Interviewer: The target is a YkgJ family cysteine cluster protein from Pyrococcus: MERLLAKINLKTGELDVIDEDFRFKCIDNCGKCCIENDVPLRDEDIERIKELGYDEDYFVDFTKMVYRGSNFLGYTIKKRPFDDACVFLDPETKMCRIYENRPLACRIYPFKLVKHGDELEIYVRDVDCPGINHPEGVPV

The starting minibinder is: RRKRKAILVDEDDEELPGVRFRVLDSDYSSSYFENAVRVEDDDGDEYYAAPFYEDGEFKILMLKI

This is the structural model for those sequences.
Amino acid sequence: MERLLAKINLKTGELDVIDEDFRFKCIDNCGKCCIENDVPLRDEDIERIKELGYDEDYFVDFTKMVYRGSNFLGYTIKKRPFDDACVFLDPETKMCRIYENRPLACRIYPFKLVKHGDELEIYVRDVDCPGINHPEGVPV
Amino acid sequence: RRKRKAILVDEDDEELPGVRFRVLDSDYSSSYFENAVRVEDDDGDEYYAAPFYEDGEFKILMLKI
Repeated sequence: MERLLAKINLKTGELDVIDEDFRFKCIDNCGKCCIENDVPLRDEDIERIKELGYDEDYFVDFTKMVYRGSNFLGYTIKKRPFDDACVFLDPETKMCRIYENRPLACRIYPFKLVKHGDELEIYVRDVDCPGINHPEGVPV
Repeated sequence: RRKRKAILVDEDDEELPGVRFRVLDSDYSSSYFENAVRVEDDDGDEYYAAPFYEDGEFKILMLKI
């Protein structure tokens, strides 16, 4: 079940922490999200990764398009056939080879914002991420 | 309960101080920003607001449209 962590009033800039016990720490040698997610790529994500020296053919799956209704939103990151994991996940270390330059979707995971009137609510999704409630993590 | 200032940053991780935003009532949402929210500043510039954790901090990423 997703959990409400905080509320934000954008008119005042105030963040009201609801779940004071919540802690989060991304475990960079986990790799679960790199296997479980189909990661959509913005044009800006593609350009940033190309600047690291990668060819589009290496990391863009041109057969797997993402739509919202009739609006084309882009392609997804390519996965390897042998383990069905993102091409950038190191299969031995479980570290993302481009962690500092991850696509936006990877940087947002596992959180979401929900509109509530003129305020925003921060939720953590109900997903298998070991960083959720990590005892050494940071509070909201 | 704890209250603090929300940290709003742009795509370059530069803080956006002193800017007020209002939540837009939009039917559009993008699968790239699953559960992101569309907002507008006082100049009429629109953004997607999305949560993220980076560098040991919870921030709100403001992506200009």

Designer: Every structure and binding outcome here comes from prediction, not measurement.

Interviewer: In the model, does changing the binder's glutamate 14 to asparagine tighten or loosen the complex?

Designer: Neither; the modelled complex is about as tight. Neither residue makes a lasting target contact from this loop, so the starting design remains the current lead.

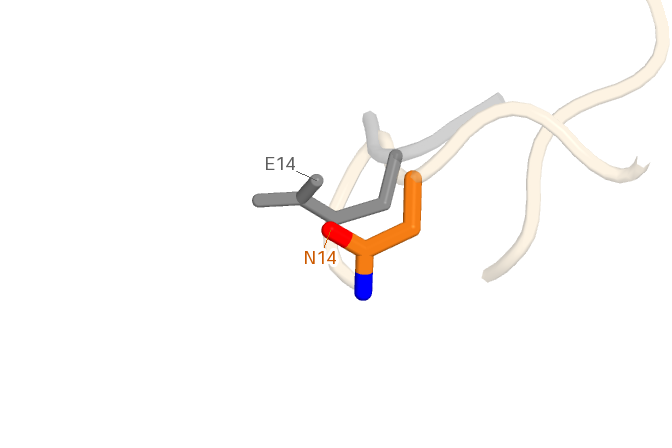
Glutamate 14 to asparagine, with the old side chain gray and the new orange; target residues, blue in close-ups, are too distant to appear. Only one of the repeated predictions is pictured each time, with dashes for its possible hydrogen bonds; a bond that most other predictions lack is treated as absent in the text.

Interviewer: Should I expect valine 23 to arginine, serine 29 to aspartate and leucine 61 to valine to boost binding?

Designer: No, expect a decline. The binder's Val23 rests against target Lys115, Asp118 and Leu120, and arginine abandons that patch. Aspartate loses serine's hydrogen bond to target Arg68, while position 61 only grazes the target either way. No single change can be blamed, and none is kept.

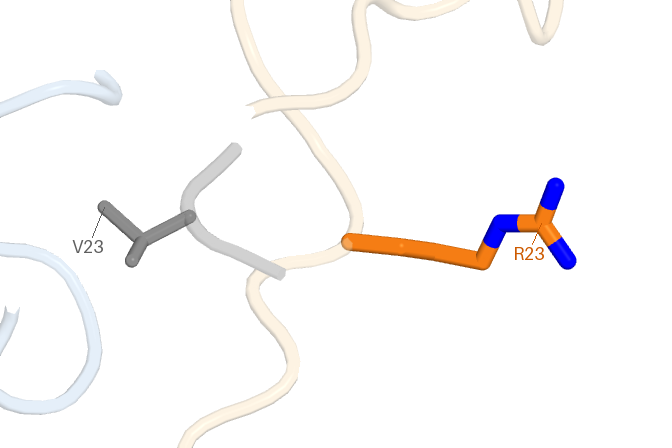
Valine 23 to arginine, with the old binder overlaid on the new pose and no target residue near enough to draw.

Interviewer: Tell me if arginine 1 to glycine compromises binding.

Designer: It doesn't; predicted binding strengthens. Arginine's salt bridge to target Asp16 and contact with Ile18 give way to backbone hydrogen bonds with target Asp16 and Val17. Glycine may let the binder's first strand pair more closely with the target's strand. This becomes the current lead.

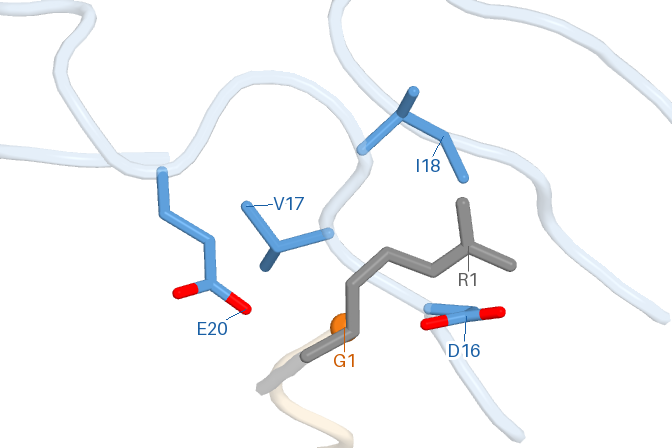
Arginine 1 to glycine, beside target Asp16, Val17, Ile18 and Glu20.

Interviewer: What is the expected affinity change for tyrosine 28 to proline, tyrosine 32 to leucine and tyrosine 53 to phenylalanine?

Designer: A predicted increase, and all three carry forward. Binder Tyr32 only brushes target Arg68, whereas leucine settles into a largely nonpolar target patch of Pro40, Leu41, Arg42, Val66 and Leu73. In the same loop, Pro28 adds a backbone hydrogen bond to target Arg68. Phe53 keeps tyrosine's contacts with target Phe24 and Val138. This round cannot divide the credit.

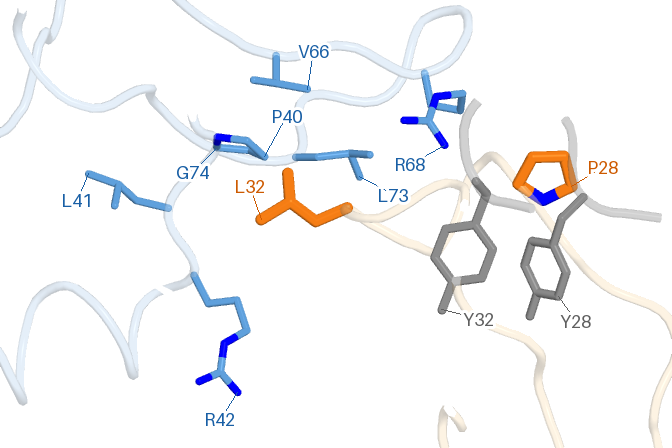
Tyrosine 32 to leucine and tyrosine 28 to proline, with the old binder overlaid on the new pose, near target Pro40, Arg42, Val66, Arg68 and Leu73.

Interviewer: Is the binder worse than the current lead after lysine 3 to asparagine, phenylalanine 21 to glutamate and leucine 32 to tyrosine?

Designer: Yes, it is predicted to bind far worse. Binder position 3 loses its salt bridge to target Glu14. Position 21 leaves target Leu10 and puts a negative charge near target Asp118. Tyr32 reaches only Arg42 and Leu73 of its target patch, and the first strand sheds backbone bonds. Any of these could contribute; the lead stands.

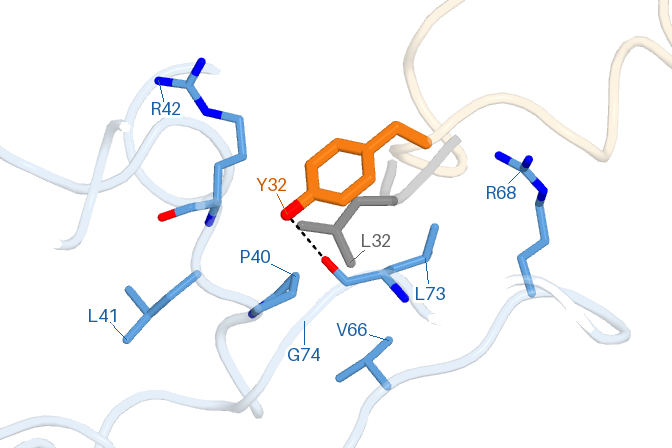
Leucine 32 to tyrosine, among target Pro40, Leu41, Arg42, Val66 and Leu73.

Interviewer: Which direction does affinity move with phenylalanine 53 to tyrosine?

Designer: Predicted affinity stays about level. Both rings lie against target Phe24 and Val138, so the hydroxyl seems unimportant, and the earlier gain probably comes from position 28, 32 or both. The lead keeps Phe53.

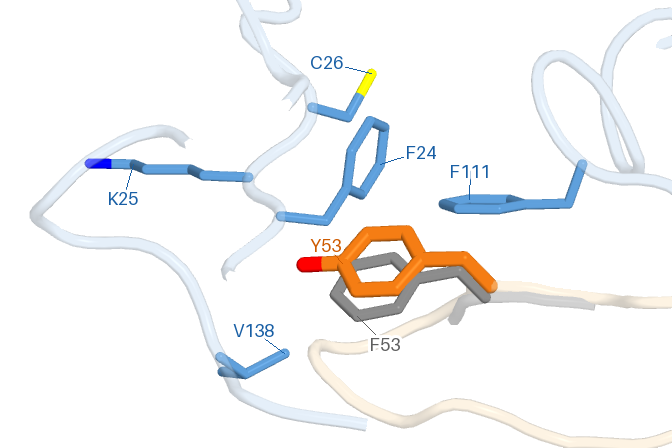
Phenylalanine 53 to tyrosine, near target Phe24, Phe111 and Val138.

Interviewer: Does isoleucine 60 to tryptophan tighten or loosen the modelled complex?

Designer: It loosens the modelled complex greatly. From the binder's fifth strand, Ile60 meets target Ile8 and Leu113. Tryptophan trades Leu113 for target Leu15 and Ile122, while binder Gly1 loses its bond to target Val17. The bulky ring may disturb the surrounding fit, and isoleucine stays.

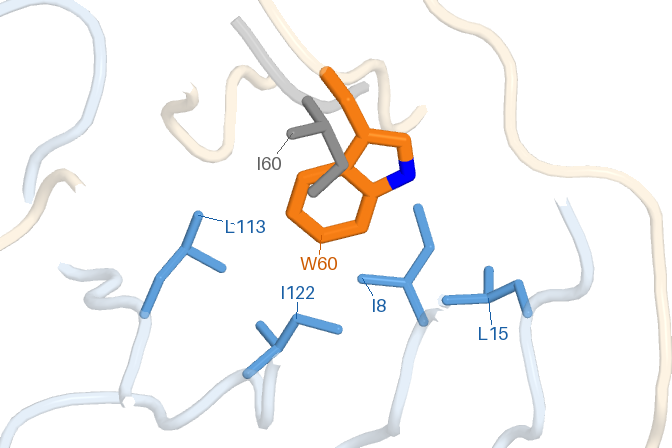
Isoleucine 60 to tryptophan, among target Ile8, Leu15, Leu113 and Ile122.

Interviewer: Should I expect a boost from phenylalanine 33 to tyrosine, phenylalanine 53 to isoleucine and leucine 63 to asparagine?

Designer: No, expect weaker binding. Binder position 33 loses target Pro40, although Ile53 adds target Phe111 and Asn63 hydrogen-bonds to target Arg42. Elsewhere, binder Leu32 loses target Arg42, and binder Phe58 loses target Phe24. The losses may outweigh the gains, but the changes cannot be separated. All are dropped.

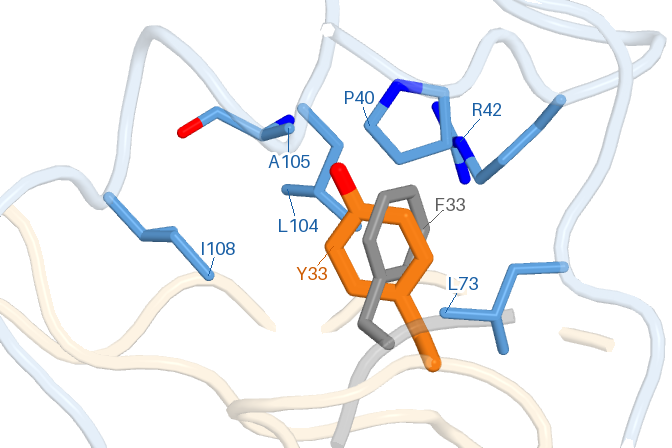
Phenylalanine 33 to tyrosine, near target Pro40, Arg42, Leu104 and Ala105.

Interviewer: Tell me if glycine 1 to phenylalanine compromises binding.

Designer: Yes, predicted binding suffers. The ring touches target Ile18, as arginine does, but the backbone bonds to target Asp16 and Val17 disappear. With both large residues, a side-chain contact seems a poor exchange for strand pairing. Glycine stays.

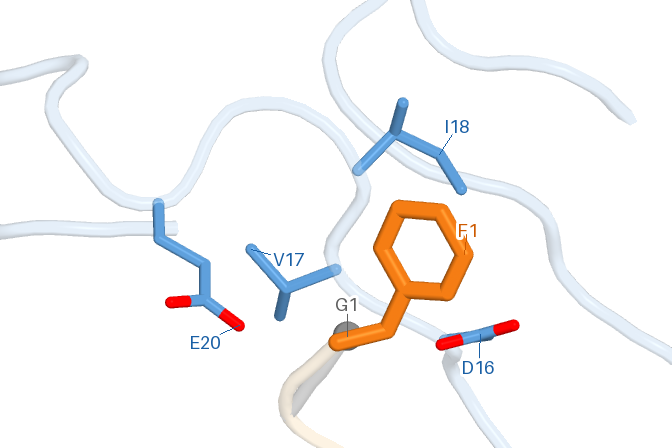
Glycine 1 to phenylalanine, beside target Asp16, Val17, Ile18 and Glu20.

Interviewer: What affinity change is expected for isoleucine 60 to tyrosine?

Designer: A predicted decrease, so the lead holds. Tyrosine keeps target Ile8 and Leu113 and adds Leu15 and Ile122, yet binder Phe58 loses target Phe22, as it does with tryptophan. This hydrophobic site seems to suit a compact, branched side chain better than a ring.

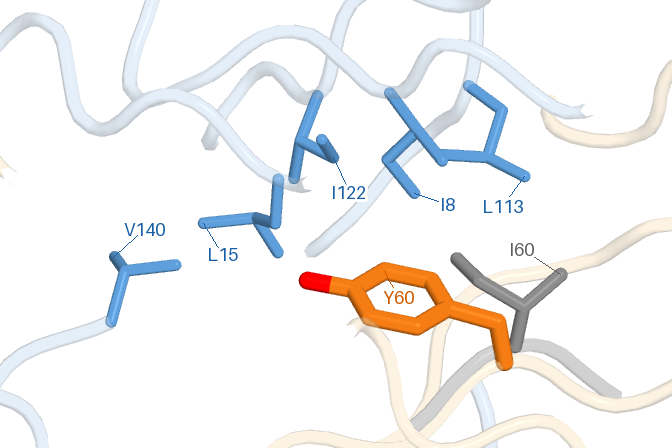
Isoleucine 60 to tyrosine, among target Ile8, Leu15, Leu113 and Ile122.

Interviewer: Is the binder worse after glutamate 11 to aspartate, phenylalanine 33 to histidine and phenylalanine 58 to histidine?

Designer: No, it is predicted to bind about the same. Binder position 11 switches its salt bridging from target Arg42 and Arg48 to Arg107. His33 leaves the patch around target Leu104. His58 loses target Phe22, Phe24 and Pro139 but hydrogen-bonds to the backbone of target Val138. The contacts don't explain why so much lost packing costs so little. The lead is unchanged.

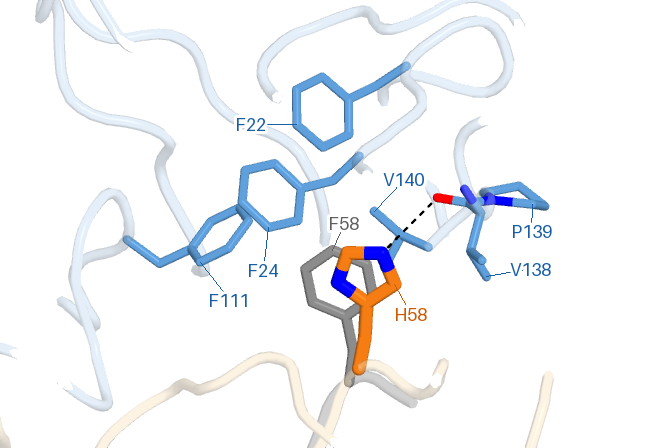
Phenylalanine 58 to histidine, near target Phe22, Phe24, Phe111, Val138 and Val140.

Interviewer: Which way does affinity move with lysine 3 to tyrosine, serine 29 to leucine and isoleucine 60 to phenylalanine?

Designer: Downward, in the prediction. Binder Tyr3 exchanges the salt bridge to target Glu14 for a hydrogen bond to target Asp16, and Leu29 engages target Arg68 and Asn71 more closely. Phe60 trades target Leu113 for Leu15 and Ile122, while binder Phe58 loses part of its patch. That echoes the other rings at 60, though this one isn't isolated. Nothing is kept.

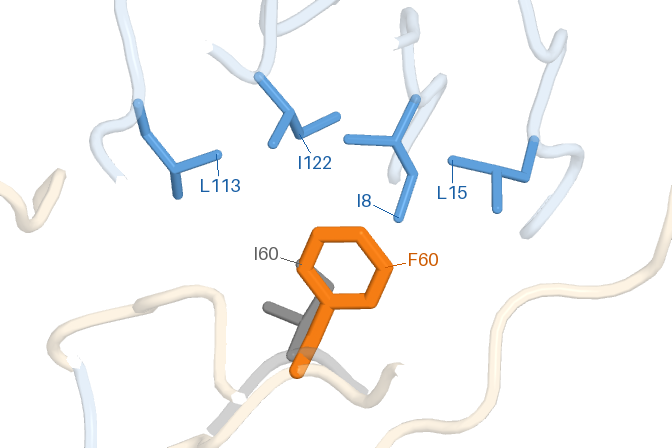
Isoleucine 60 to phenylalanine, among target Ile8, Leu15, Leu113 and Ile122.

Interviewer: In the model, does leucine 63 to tryptophan tighten or loosen the complex?

Designer: Neither; modelled binding is about the same. Both side chains lean on Leu104 in a target helix, and the larger one finds no new partner. Leucine stays.

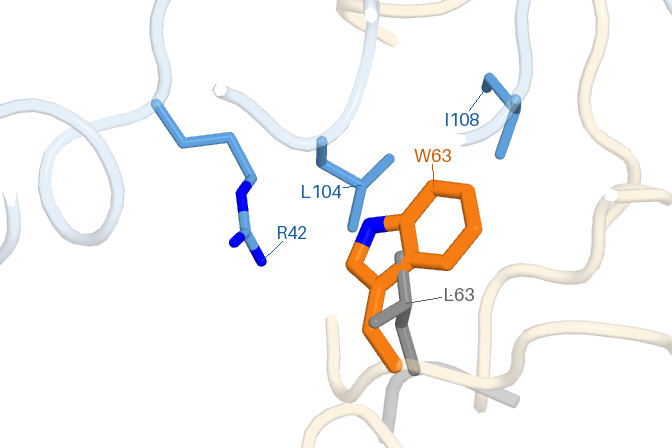
Leucine 63 to tryptophan, near target Arg42, Leu104 and Ile108.

Interviewer: Should I expect valine 23 to tyrosine to boost binding?

Designer: No, expect a decline. Tyrosine retains valine's partners and adds hydrogen bonds to the target backbone at Ile8, Leu10 and Asp118. However, target Leu10 loses its backbone bond with binder Phe21 and its contact with binder Val39. The ring may gain its contacts by displacing its neighbours. Valine stays.

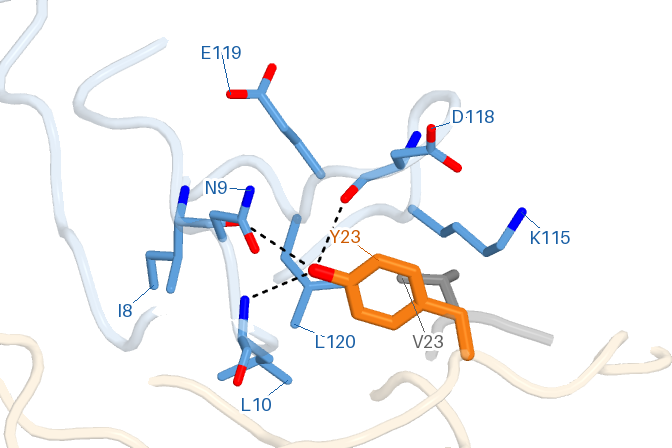
Valine 23 to tyrosine, near target Ile8, Leu10, Lys115, Asp118 and Leu120.

Interviewer: Tell me if phenylalanine 21 to glutamate alone compromises binding.

Designer: Yes, predicted binding falls sharply, and the lead stands. Glutamate still touches target Leu10 and gains a salt bridge to target Lys115, but its backbone bond to Leu10 is gone, as is binder Val39's contact there. A carboxylate is probably a poor substitute for a nonpolar ring against leucine. This change could account for much of the earlier drop that includes it.

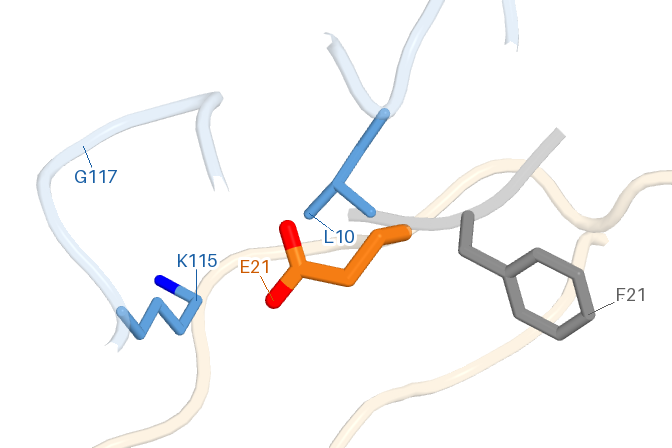
Phenylalanine 21 to glutamate, near target Leu10, Lys115 and Gly117.

Interviewer: What is the expected affinity change for proline 51 to alanine?

Designer: A predicted increase, making this the current lead. In the binder's fourth strand, proline touches target Phe111, Lys112 and Leu113; alanine keeps Leu113 and reaches target Ile122. Binder Glu54 also gains a salt bridge to target Arg102. Proline restricts the backbone and lacks an amide hydrogen, so alanine may let the strand sit more comfortably.

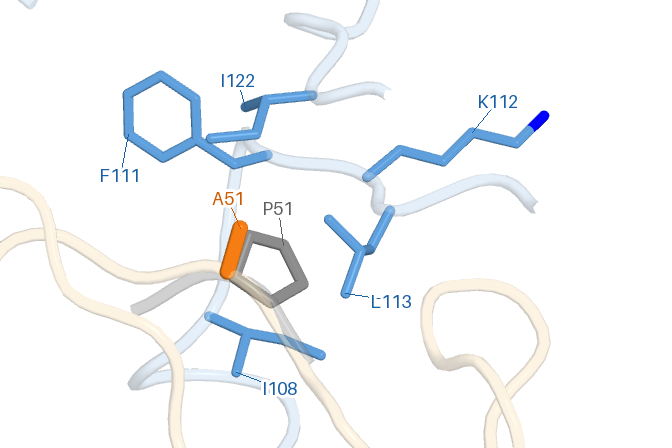
Proline 51 to alanine, near target Phe111, Lys112, Leu113 and Ile122.

Interviewer: Which design is best overall?

Designer: The one combining arginine 1 to glycine, tyrosine 28 to proline, tyrosine 32 to leucine, proline 51 to alanine and tyrosine 53 to phenylalanine. It is predicted to bind far better than the start, with a confidently modelled interface.

Its sequence is: GRKRKAILVDEDDEELPGVRFRVLDSDPSSSLFENAVRVEDDDGDEYYAAAFFEDGEFKILMLKI

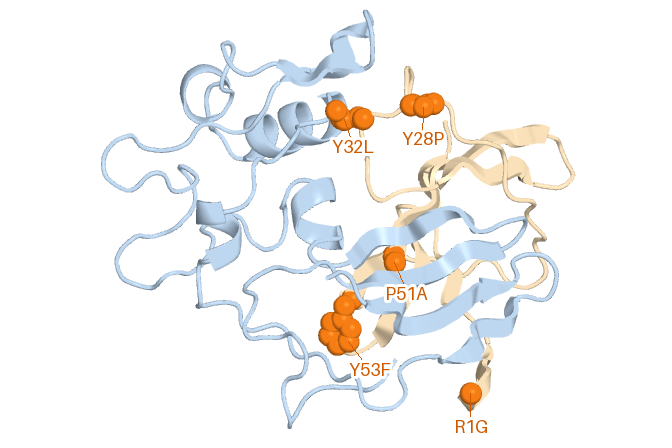
The final complex, with the target pale blue, the binder pale orange and side chains that differ from the start as orange spheres.

Interviewer: What does this target want from a binder?

Designer: The predictions favor a first strand paired with target Gly13 through Val17, with glycine at binder position 1 and Lys3 facing target Glu14. They also favor well-fitted nonpolar side chains: Phe21 on target Leu10, Val23 by target Leu120, Ala51 and Ile60 on target Leu113, and Phe53 and Phe58 around target Phe24. Pro28 and Leu32 are favored as a pair, meeting target Arg68 and the patch around Leu73.

There is predicted latitude for asparagine at binder position 14, tyrosine at 53 and tryptophan at 63, and for histidines at 33 and 58 alongside aspartate at 11. The predictions argue against large residues at 1 and 23, aromatic rings at 60, glutamate at 21 and proline at 51, even where such residues bring extra contacts.